# A nanobody against an RsmB/NOP-type methyltransferase domain

How can a binder cover exposed aliphatic and aromatic side chains while accommodating nearby lysines and backbone polar groups? That is the problem posed by this site on a SAM-dependent methyltransferase RsmB/NOP-type domain-containing protein from a marine sediment metagenome. Every structure and binding outcome here is computed rather than measured.

Target sequence: MLKSGLLSLKSGGKLLYCTCSIAPEENELVVNEILKKMENYSIIEIFKDFGVPGLNNVFGIDLIEDLKLSQRLYPHIHDTIGFYFCLIKKLN

Starting nanobody: QVQLQESGGGLVQPGGSLRLSCAASGSDLKDYVWGWYRQAPGKQREPVAISPSEDRLFYAEPVKGRFTISRDNAQNKVYLQMNSLKPEDTAVYYCWLFDIDREENSWGQGTQVTVSS

Numbering is sequential along each chain, not by antibody convention. Substitutions always belong to the binder, and each design is compared with the template, the best design so far.

## CDR3 and CDR2 across the target's strands

In CDR3, F98 rests on target I46 and L87, I100 lies against target K14, and N105 hydrogen-bonds to the target's I46 backbone. How does F98I/I100L/N105L affect predicted binding? Negatively. The variant has no reliable pose. Losing an aromatic ring or a polar amide could be responsible, but the effects cannot be separated.

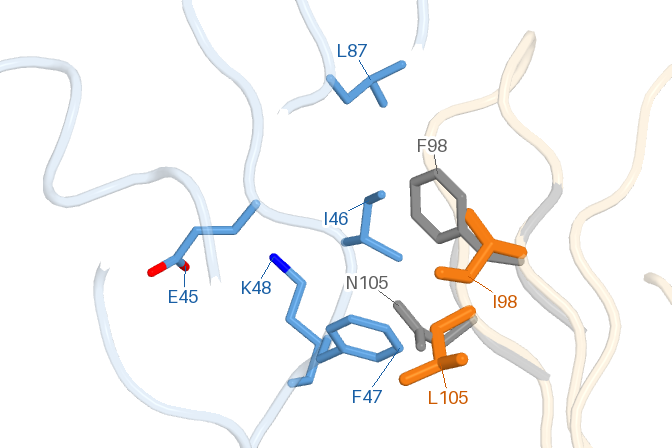
F98I and N105L, overlaid on the template's pose near target I46 and L87, with old side chains gray, new ones orange and target residues blue. These views use one predicted model apiece and draw its polar contacts as dashes; the description keeps to bonds found in a majority of the models.

P52, in CDR2, touches target C18 and F85. Is weaker binding predicted for P52V? No, comparable binding is expected. Valine touches target L16 and C18, perhaps trading one nonpolar contact for an equivalent one. The template keeps proline.

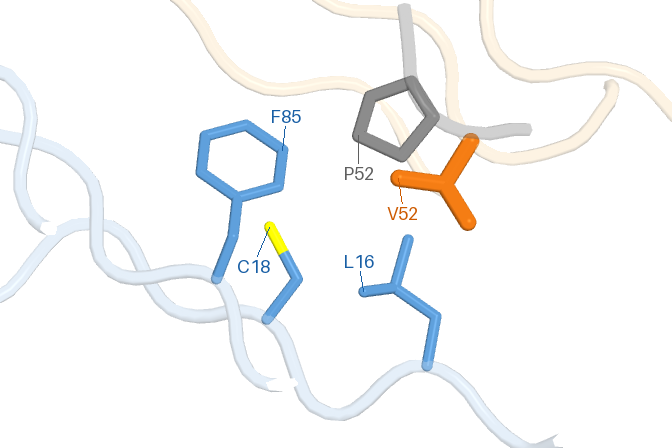
P52V beside target L16, C18 and F85.

E103, in CDR3, touches target I44 and forms salt bridges with target K14 and K89. Does I100Y/E103Y/N105L, which also alters the K14 contact and backbone hydrogen bond described above, disrupt association? Yes, severely, by prediction. No dependable pose emerges. Removing the acid beside the lysines is a plausible cause, though not an isolated one.

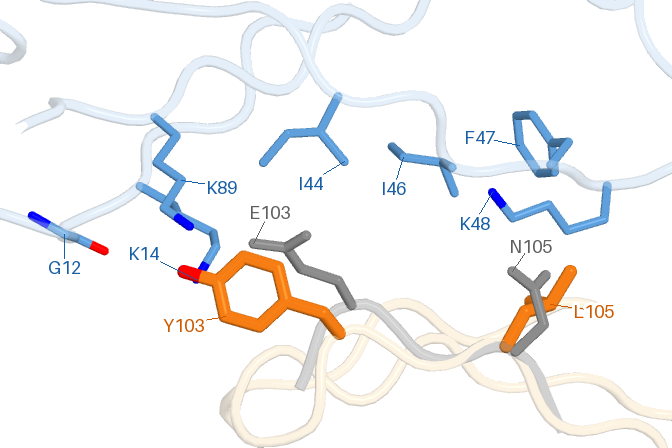
E103Y and N105L, overlaid on the template's pose near target K14, I46 and K89.

I50, in CDR2, packs against target F85, while CDR3's I100 and the D101 backbone engage target K14. Is I50W/I100F/D101Q expected to bind more tightly than the template? No, it is predicted to bind far less tightly. Its placement is uncertain. Tryptophan may crowd the surface around F85, but the other substitutions could also contribute.

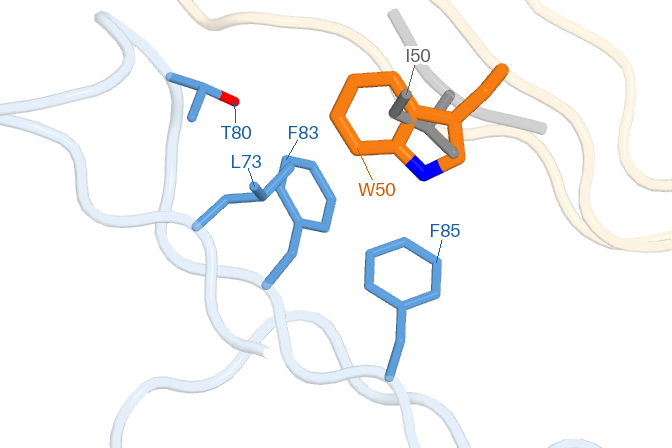
I50W beside target L73, F83 and F85.

What does I50L/F98L/N105Y do to binding, given that the old residues meet target F85, the I46/L87 pair and the I46 backbone, respectively? It is predicted to impair it. With no trustworthy pose, the contacts offer no explanation, although the phenyl ring and amide are again both lost.

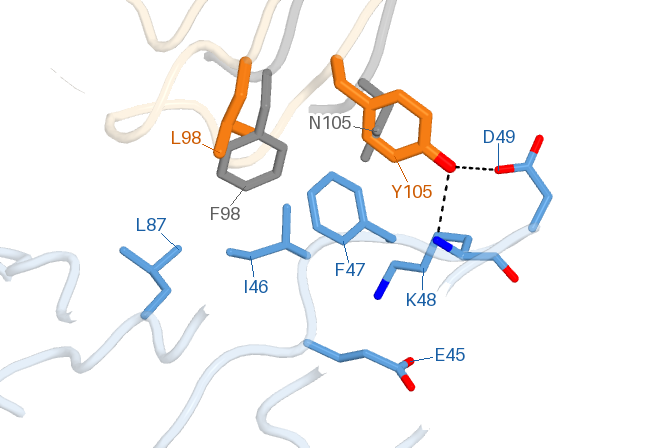
N105Y and F98L near target I46, F47 and L87.

W96, in CDR3, covers target I46 and F47. Is W96A a gain, a loss or a wash? A predicted loss. The binder no longer docks convincingly, probably because a methyl group cannot replace the indole's broad surface.

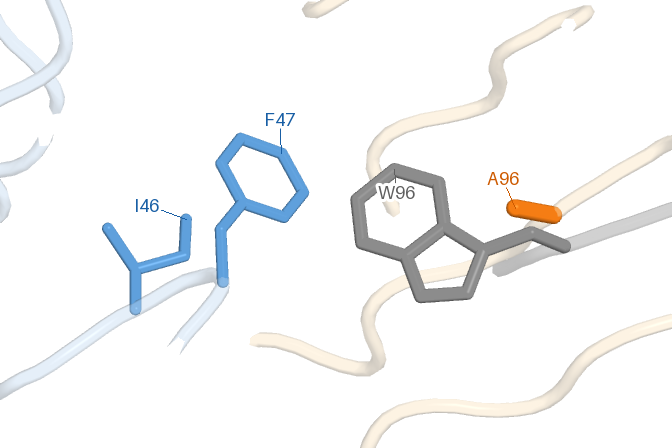
W96A beside target I46 and F47.

E103 pairs with target K14 and K89. How would you describe the predicted impact of E103K alone? Strongly negative, most likely. No credible pose is found. Charge reversal presumably replaces attraction to these lysines with repulsion.

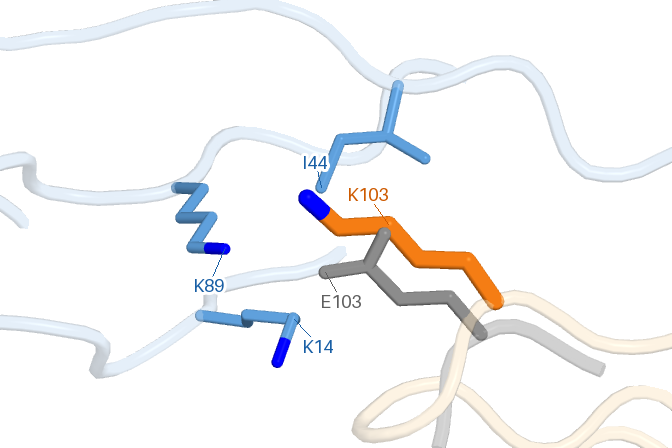
E103K, overlaid on the template's pose near target K14, I44 and K89.

## CDR2, CDR1 and the surface from F83 to L16

I50 sits against target F85. Is weaker binding expected from I50V? No, better binding is predicted, and this becomes the template. Valine retains the F85 contact, so the contacts do not explain the gain. A side chain one carbon smaller may simply fit more comfortably.

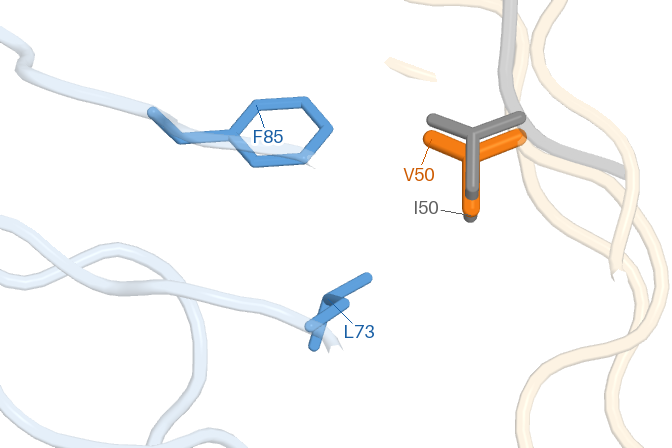
I50V beside target L73 and F85.

In CDR2, F58 lies over target C18, T19, C20 and F83, while Y59 grazes F83. In CDR3, I100 meets target K14 through packing and a backbone hydrogen bond. Does F58V/Y59F/I100Y disrupt association? No, predicted association improves, and all three substitutions are carried forward.

The pose shifts. V58 keeps its predecessor's partners, and F59 brushes target C20 and F83. Y100 retains the K14 interactions, reaches target L87 and hydrogen-bonds to the target's L16 backbone. Binder Y37, E46 and P47 gain contacts with target F47, P75 and F83, respectively. Both the reseating and the new hydrogen bond may help, but no single substitution can be credited, and I100Y has already appeared in a losing combination.

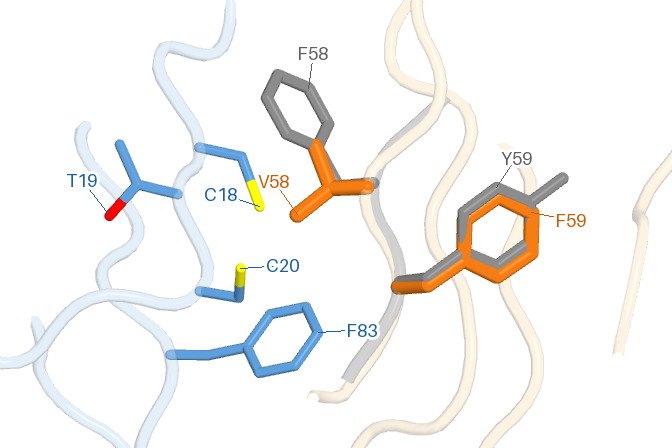
F58V and Y59F near target C18, T19, C20 and F83, with the old binder overlaid on the new pose.

V33, in CDR1, leans on target L16. Is V33P predicted to bind more tightly than the template? Yes, and it becomes the new template. Proline touches the same leucine, so any advantage may come from restraining the loop's backbone.

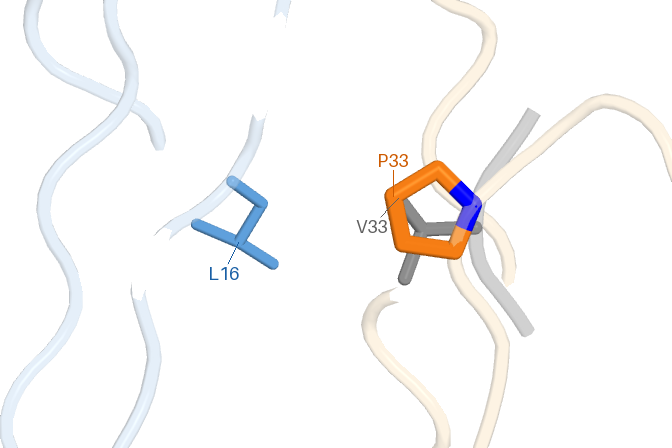
V33P beside target L16.

P33 and P52 both touch target L16, P52 also meets target C18, and F59 skims target C20 and F83. What does P33I/P52T/F59I do to binding? It is predicted to impair it greatly. The pose becomes unreliable. Removing both prolines may loosen the loops, although their roles cannot be separated from that of F59I.

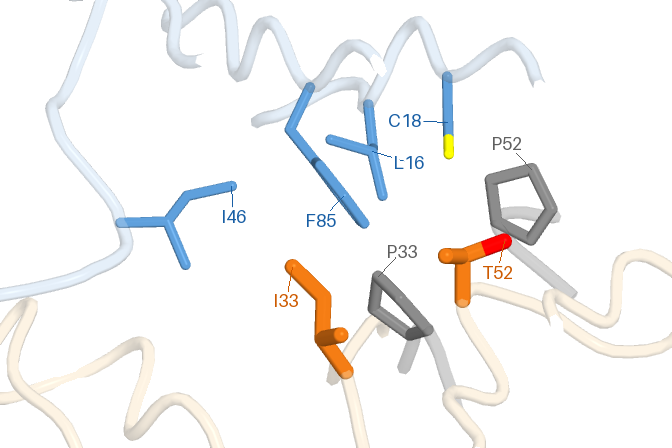
P52T and P33I near target L16, C18 and F85.

## The surface around target I46 and L16

F98 spans target I46 and L87. Is F98H a gain, a loss or a wash? A large predicted loss. No secure pose remains. Histidine is aromatic but smaller and more polar, which probably suits these aliphatic partners poorly.

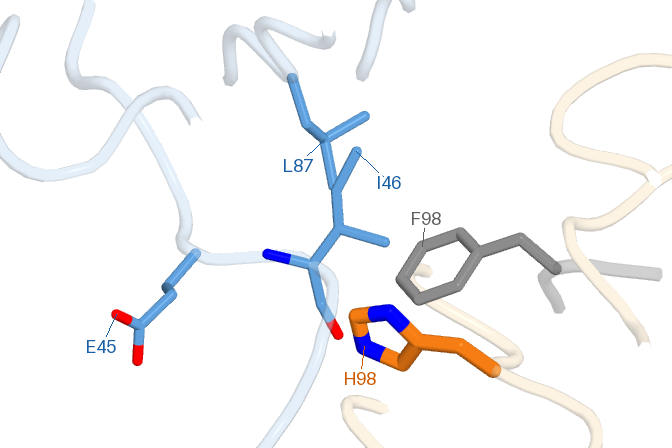
F98H near target E45, I46 and L87.

How would you describe the predicted impact of F98G, at that same I46/L87 contact? Strongly negative, most likely. The binder cannot be placed with confidence. Glycine presumably leaves the patch uncovered and makes the backbone more flexible.

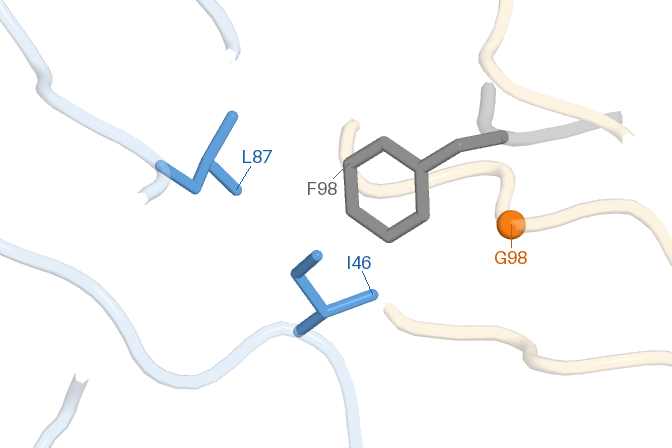
F98G beside target I46 and L87.

W96 and F98 together cover target I46, F47 and L87, while Y100 engages target K14, L87 and the L16 backbone. Is weaker binding expected from W96V/F98L/Y100F? Yes, much weaker binding is predicted. The docking is uncertain. Smaller side chains and the missing tyrosine hydroxyl could each contribute.

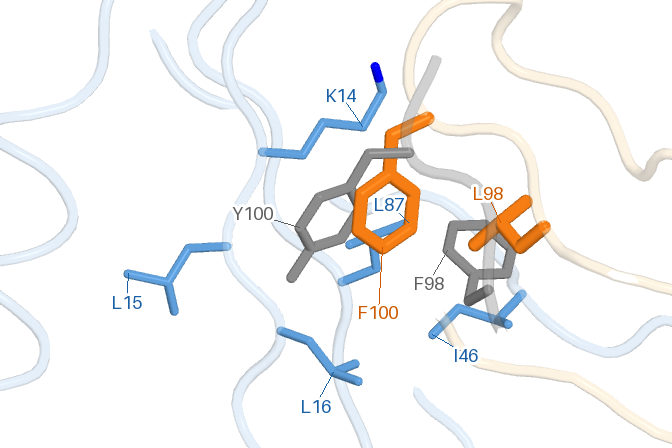
Y100F and F98L near target K14, L16, I46 and L87.

In the current template, P52 contacts target L16 and C18. Does P52V disrupt association here? Yes, strongly, in the prediction. Valine keeps both partners, and binder Y37 gains target F50. However, binder P47 loses target F85, V50 loses target C18, and Y100 loses its hydrogen bond to the L16 backbone. The same substitution is neutral in the starting design, which suggests that the shifted pose depends more on proline's shape.

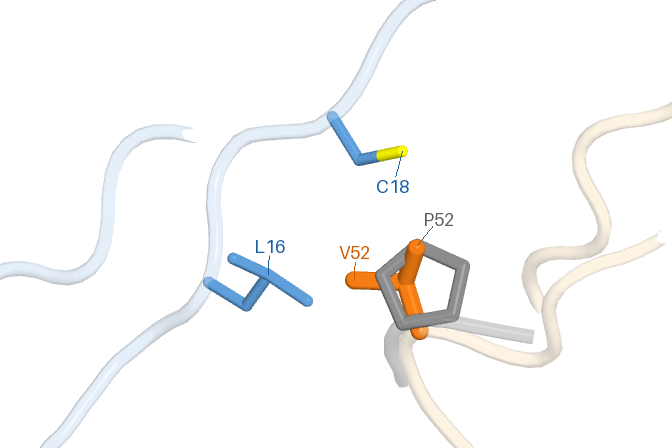
P52V beside target L16 and C18.

W96 still lies against target I46 and F47. Is W96M expected to bind more tightly than the template? No, it is predicted to bind far less tightly. No convincing pose results. Methionine is hydrophobic but, like alanine, lacks the broad, rigid face that seems to suit this patch.

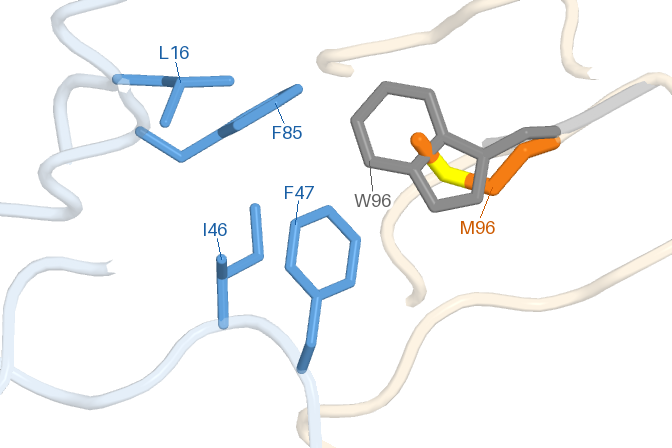
W96M, overlaid on the template's pose near target L16, I46, F47 and F85.

## The whole interface

The best design carries V33P/I50V/F58V/Y59F/I100Y. It is predicted to bind far better than the starting nanobody, with moderate confidence in the modelled interface.

Final sequence: QVQLQESGGGLVQPGGSLRLSCAASGSDLKDYPWGWYRQAPGKQREPVAVSPSEDRLVFAEPVKGRFTISRDNAQNKVYLQMNSLKPEDTAVYYCWLFDYDREENSWGQGTQVTVSS

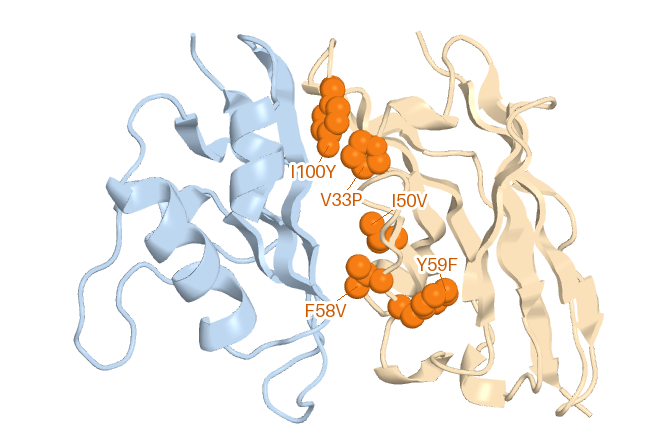
The final complex, with the target pale blue, the binder pale orange and side chains that differ from the start shown as orange spheres.

The predictions favor large, nonpolar aromatic surfaces at binder W96 and F98, covering target I46, F47 and L87, and an acid at 103 facing target K14 and K89. They favor compact side chains over target L16, C18, F83 and F85: proline at 33, valine at 50 and, in the final pose, proline at 52.

V58, F59 and Y100 are supported only as a set, with Y100 supplying both packing and hydrogen bonds. R56 and N105 hydrogen-bond to the target backbone at C18 and I46, though neither is tested alone. Framework residues Y37, P47, A60, E61 and W107 extend the contact over target F47, F50, L73, I81, F83 and F85.

The predictions argue against shrinking 96 or 98, making 98 polar, putting a positive charge at 103, or assuming that a substitution tolerated in one pose will be tolerated in another.